# Reshaping a minibinder for a sigma-70 subunit

The target is an RNA polymerase sigma-70 subunit from the PVC group of bacteria, and the starting design is a three-helix minibinder of 79 residues.

Target: MEPDRTESLVRLLTQYQGELFRYVFTLLPNEADARDVLQETNVALYRKFGTYDPDRPFLTWAYTFAYLEVLKQRDRNRRGVAPFSRELVERLAREREEHEPILALRLQALDQCLETLPPDDRELIRRRYQEKTRTGELAQEVGDSRRTLFRNLDRIRRVLHDCITRRVAAGV

Starting design: RRRRRREEYEDDEEDLEGELRWLRRFRRENGSSDLLEALESYAEAVLEEARRTGRPISESNINIFRQFIFEVLVIVPRR

Predicted structure:
């Protein structure tokens, strides 16, 4: 029953840090705040691990703590502008919690699908979204119009969406 | 005079308009979700505010849409 609850929690936290961060960031889209909330969530999970039912999905249980820490951070940010209303944050949290088992698989598939993109397409996605290059600048660098650039980005996103769906259906 | 800043403002508005058009098409093709509705409504509000005030779209607002595009692909299954 109890021999090594700390080791079990550390293993679960290590495994799911990425998913916990993405959950928090969806509700509180500020990277510094989301990282602070993730840290507070980890502490809360540690203190309450005895309440975790191992027959239930860890993320379903953990998200209840992350949600509360998001609300606390929103209260501390009283002077700042919140991008999403409290009501919307509740709906987004419910949506993520309802779909969590499949979302982990789809996230894994996205990473695989990104690696299968042709090199030019992968570079375009990297420049646009990781390096945050504006489309006007990027279009100029690649010698395309902005409209052509958007059309290419739309195509790549559709390829990724189809790829994610196929991989999950095949059991990846 | 800050010509580079003016060009960045116009690019940011055009970028967000492009993302909004993609979100709307994506929803028509694949169905809605709370995230899609949130992003569409937020993009519309950000664009309306920028047009009404003449003020630039904040970097944090632009980054929200850059971050969430892949979340949309993950959360919304293909129809």

Binder helix 1 presents acidic side chains to target R128, R134 and R146. Helix 2 lies along target L88, R91 and L92. Helix 3 sets F68 against target T26, P29 and F84, while its F70, L73 and V74 cover a largely nonpolar surface around target L110 and L160.

All structures here are computed, and each substitution's effect is inferred from the modelled interface rather than measured. Each design alters the parent sequence, meaning the best one so far.

## D15E, G18A, D34N and R78H

Binder D15 pairs with target R128 and hydrogen-bonds to T135, while G18 grazes target F150. D34 sits near the like-charged target E95, and R78 pairs with target D162.

Predicted binding is about unchanged, so the parent sequence stays. A18 meets target F150 and N34 hydrogen-bonds to target R91 and E95, but E15 loses the hydrogen bonds and H78 disengages. Gains and losses may cancel.

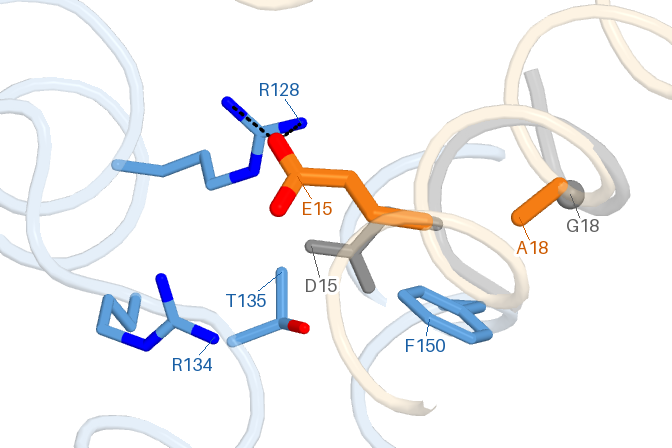
D15E and G18A, with old side chains gray, new ones orange, and target R128, R134, T135 and F150 blue. Here and below, any dashes link polar atoms that lie close in one sampled model; the text counts only contacts that most of the models share.

## E14D, G18Y and F68V

These substitutions shorten E14, a partner of target R146, enlarge G18 beside target F150, and remove the F68 ring from target T26, P29 and F84.

The design is predicted to bind more weakly and is dropped. Y18 gains contacts with target F150 and D154, and D14 keeps its salt bridge, but V68 touches only target L92. Losing the ring's broad packing may outweigh the gains.

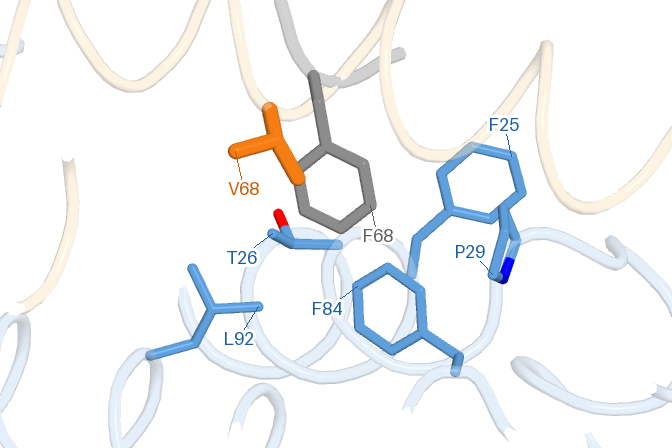
F68V amid target F25, T26, P29, F84 and L92.

## E8R, D12K, N30Q and I64A

Binder E8 and D12 both lie against target R134. N30 touches target H161, and I64 rests on target P29 and P83.

This set underperforms in silico and is not kept. R8 disengages and K12 puts positive charge beside target R134, suggesting repulsion. Q30 retains its contact, while the smaller A64, now on target P29 and F84, may also carry a cost.

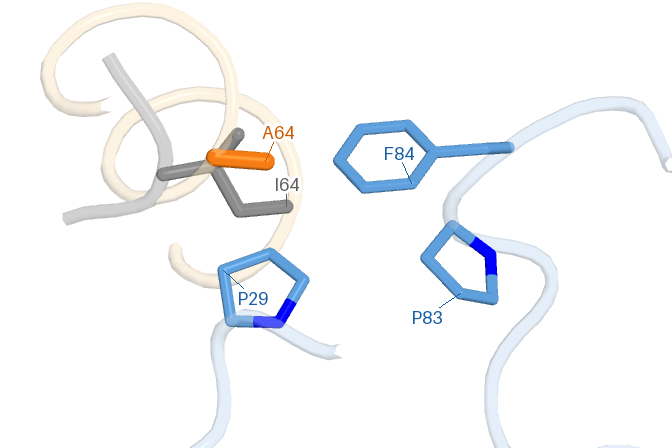
I64A beside target P29, P83 and F84.

## E8V, E29A and R66L

Three charged binder residues turn nonpolar. E8 touches target R134, E29 pairs with target R158, and R66 lies on target Y129 and K132, close to positive R128.

Modelled binding holds roughly level, and the parent sequence stands. V8 and A29 make no lasting contact, while L66 fits against target R128, Y129 and K132. The two acids seem dispensable, unless reduced repulsion at position 66 masks their loss.

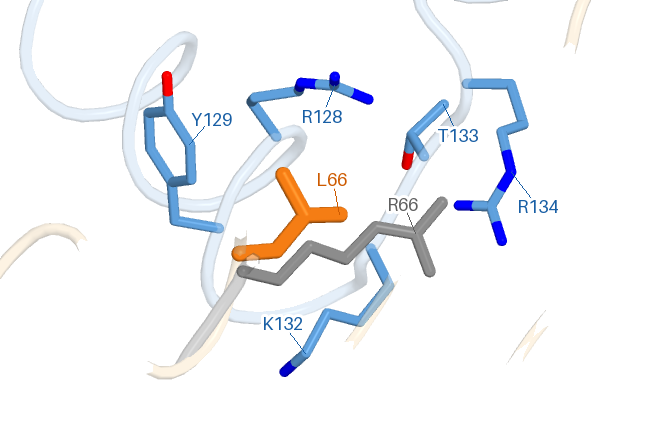
R66L near target R128, Y129 and K132.

## N30D, D34W and I64L

In the binder, N30 meets target H161, D34 meets target R91 and E95, and I64 covers target P29 and P83.

The substitutions are predicted to impair binding severely and are discarded. D30 pairs with target R158 and W34 spreads across target L88, R91, L92 and E95, yet L64 scarcely reaches target P29. Binder L35 also loses its backbone hydrogen bond to target E95. The bulky indole or reshaped residue 64 may disturb how the helices sit.

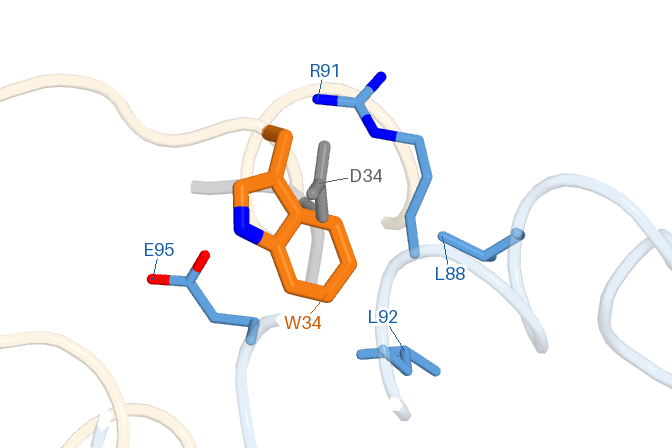
D34W against target L88, R91, L92 and E95.

## D11R, D12I and R25N

Each replaced residue forms a salt bridge: D11 with target R146, D12 with target R134, and R25 with target D154.

The design is predicted to bind worse and is set aside. R11 brings like charge to target R146, and neither I12 nor N25 holds a contact. Poorer charge complementarity is the likely cause.

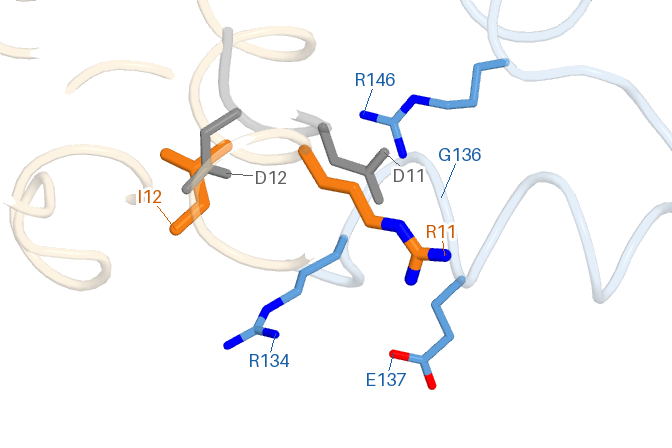
D11R and D12I near target R134, G136, E137 and R146.

## D11E, D34Y and E59D

Binder D11 and E59 pair with target R146 and R134 respectively, and D34 leans on target R91.

The computed result is a near tie, leaving the parent sequence in place. Both salt bridges survive, and Y34 lies against target R91 and E95. Acid length appears flexible here, and an aromatic ring at position 34 seems tolerable.

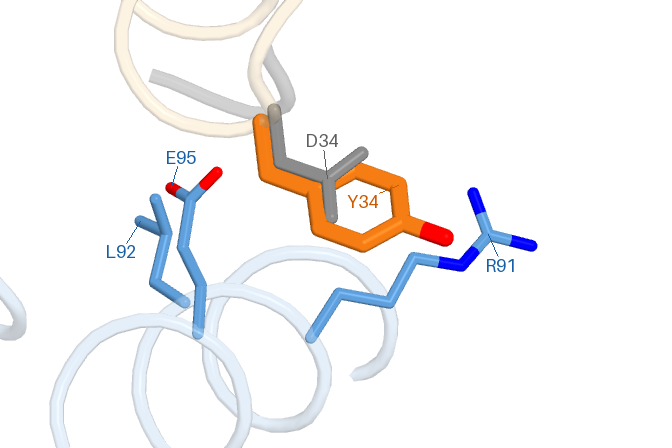
D34Y beside target R91, L92 and E95.

## D11E, D34V, F70W and I75M

Binder D11 pairs with target R146, and D34 faces the acidic target E95. F70 nestles among target L110, I125, Y129 and L160, while I75 touches target L103.

This design is predicted to bind more tightly and becomes the parent sequence. W70 reaches target L114, V34 adds target L92, and M75 extends to target E95 and R96, although E11 makes only glancing contacts. Fuller nonpolar packing and less repulsion plausibly help, but no substitution can be credited alone.

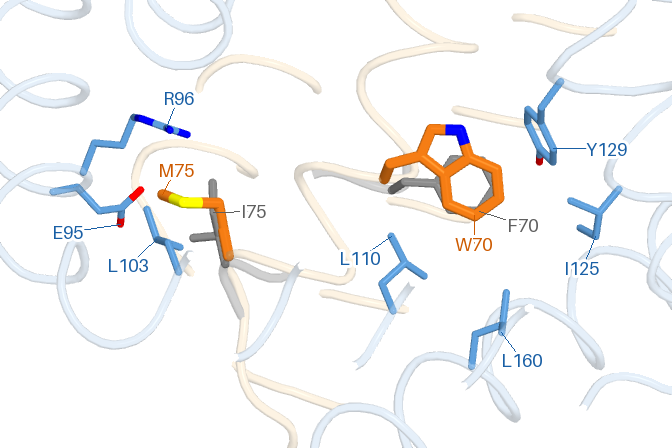
F70W and I75M with target E95, R96, L103, L110, I125, Y129 and L160.

## R4T, E37I, N63G and I64V

In the new parent sequence, R4 touches target R134, E37 pairs with target R91, N63 meets target K132, and I64 meets target P29.

Predicted binding hardly moves, and nothing is carried forward. T4, I37 and G63 lose their contacts, suggesting that these contribute little overall. V64, beta-branched like isoleucine, stays on target P29.

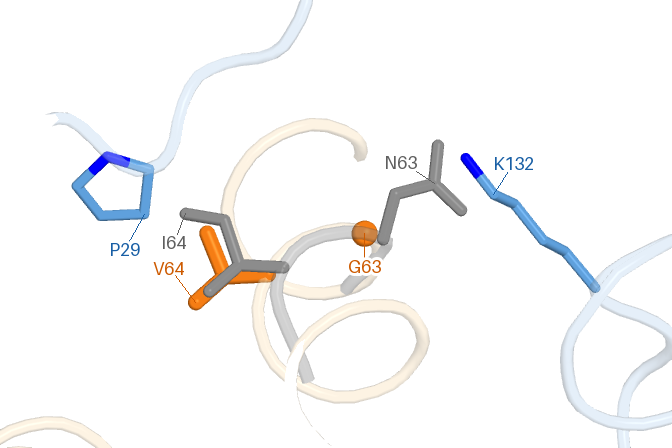
I64V and N63G beside target P29 and K132.

## L39K, Y42A and I64L

Binder L39 brushes target F84, Y42 rests on target P83, and I64 contacts target P29.

The combination is predicted to impair binding and is rejected. L64 touches target F25 and P29, but K39 and A42 offer almost no contact, and binder F68 loses target F25 and T26. Positions 39 and 42 may support this nonpolar patch, though leucine at 64 could also unsettle it.

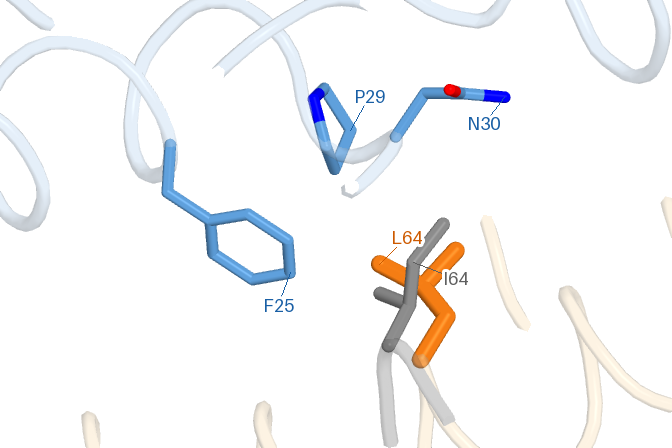
I64L near target F25, P29 and N30.

## E19A, I69V and R78K

Binder E19 bridges target R128 and R157, and I69 lies against target Y129 and R157. R78 contacts target H161, D162 and T165.

The design outperforms the parent sequence in silico and replaces it. A19 has no stable contact, V69 keeps only target R157, and K78 keeps only target T165. These losses do not explain the gain. New backbone hydrogen bonds from binder E8 and E11 to target R134 and R146 hint that helix 1 settles differently.

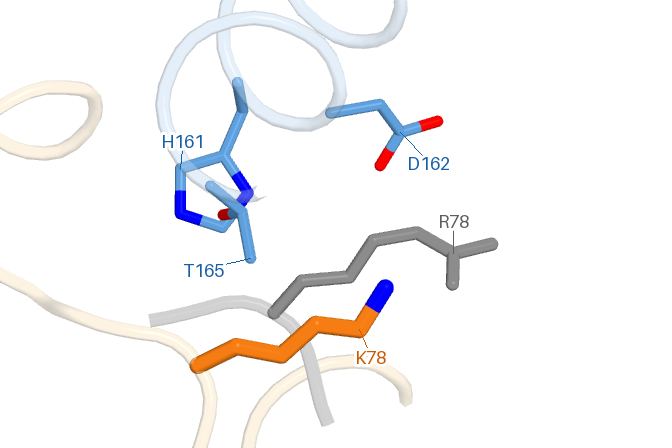
R78K beside target H161, D162 and T165.

## W22N, F26S, R66D and P77Q

Binder W22 covers target D154 and R157, and F26 meets target H161. R66 lies along target R128, Y129 and K132, while P77 touches target H99 and R106.

Weaker binding is predicted, so the parent sequence remains. The binder shifts, with D66 pairing with target R128 and R157, but N22 and S26 disengage and Q77 loses target H99. New salt bridges apparently cannot replace the lost packing.

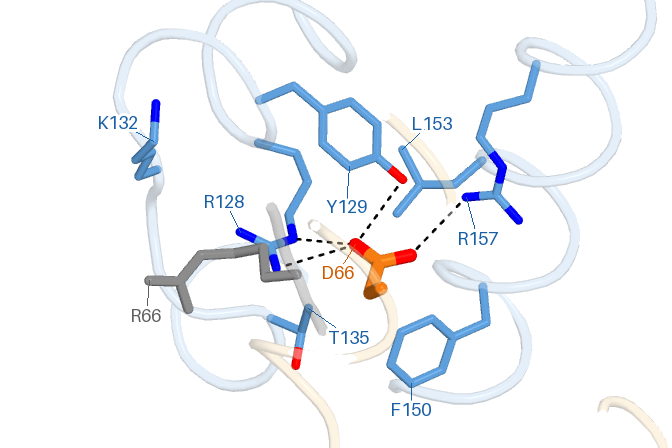
R66D among target R128, Y129, K132, F150 and R157.

## A19D, W22F and S60G

Binder A19 has no regular partner, W22 spans target D154 and R157, and S60 skims target N30.

This design is predicted to bind worse and is not retained. D19 pairs with target R128, while F22 keeps only target R157. The smaller ring may matter, as may the poor helix-forming tendency of aspartate and glycine.

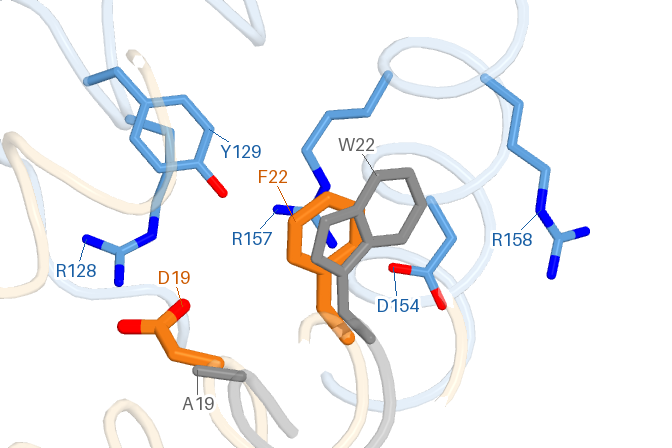
W22F and A19D near target R128, D154 and R157.

## E14V, W70L, L73D and M75W

Binder E14 pairs with target R146, and W70 sits among target L110, I125, Y129 and L160. L73 contacts target R157, L160 and H161, and M75 now touches target R22 and T26.

The design is predicted to bind far more weakly and is abandoned. Its placement is too uncertain to assign contacts. Burying a charge at position 73 is a plausible cause, perhaps compounded by resizing its neighbours.

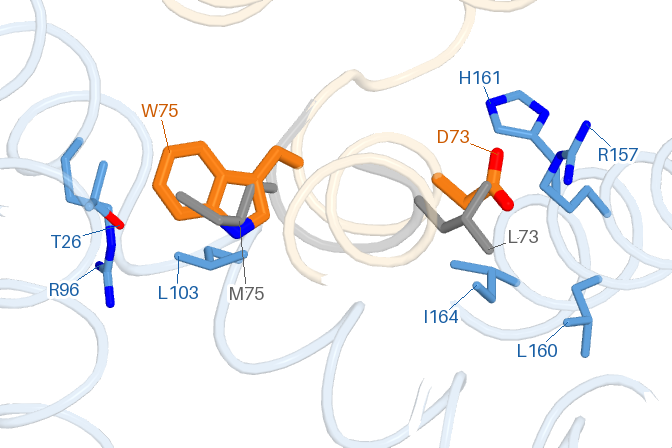
L73D and M75W with target T26, L103, R157, L160 and H161.

## E11L, R66K and K78R

Binder E11 contacts target R146, R66 stretches across target R128, Y129 and K132, and K78 touches target T165.

These substitutions underperform in silico and are left out. R78 regains its salt bridge to target D162, but L11 trades target R146 for G136. K66 leaves target Y129 while remaining near R128, so it may keep the repulsion with less compensating packing.

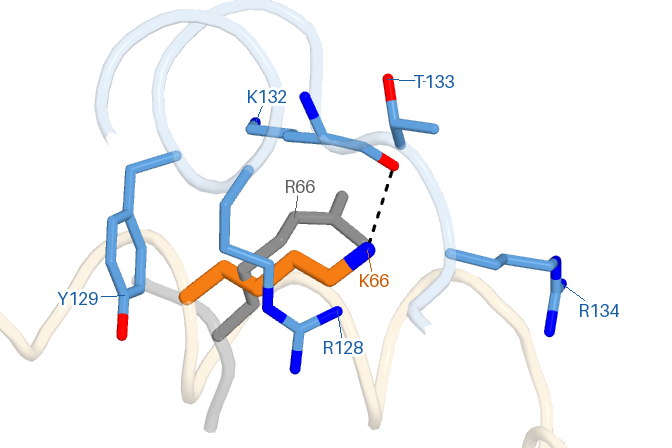
R66K beside target R128, Y129 and K132.

## E37F, L39V and V74S

Binder E37 and L39 lightly touch target R91 and F84 respectively. V74 sits among target L103, R106, L107 and L110.

Predicted binding is much worse, and the parent sequence is kept. F37 finds target L88 and V39 has no firm contact, while S74 retains only the backbone hydrogen bond to target R106. A polar hydroxyl probably suits this leucine-lined site poorly.

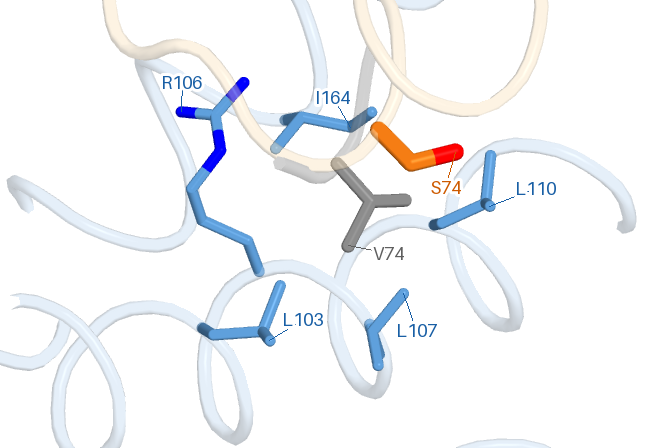
V74S among target L103, R106, L107 and L110.

## The best design and what the target wants

The best design carries D11E, E19A, D34V, I69V, F70W, I75M and R78K. It is predicted to bind far more tightly than the start, with a confidently modelled interface.

Final design: RRRRRREEYEEDEEDLEGALRWLRRFRRENGSSVLLEALESYAEAVLEEARRTGRPISESNINIFRQFVWEVLVMVPKR

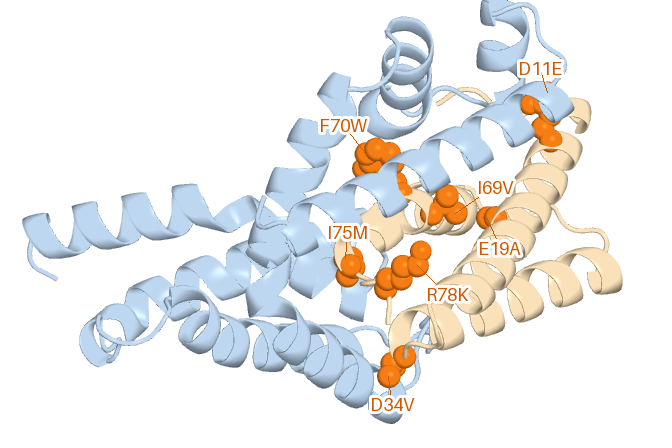
The final complex, with the target pale blue, the binder pale orange and substituted side chains as orange spheres.

Because substitutions come in groups, preferences at single positions remain inferences. The predictions favor a hydrophobic helix 3: an aromatic ring at 68 against target F25, T26 and P29, a large aromatic at 70 against target L110, I125 and Y129, and aliphatic side chains at 73 and 74. The binder backbone at 73, 74 and 76 adds hydrogen bonds to target R106.

Around this core, they favor tryptophan at 22, aromatics at 26 and 42, valine at 34, isoleucine or valine at 64, and arginine or leucine at 66. Acids at 11, 12, 14 and 15 complement the region around target R134 and R146, whereas position 19 can do without one.

The predictions argue against positive charge on that acidic stretch, polar residues at 73 or 74, and shrinking the interface aromatics. Extra salt bridges at the edges do not appear to repay lost nonpolar packing.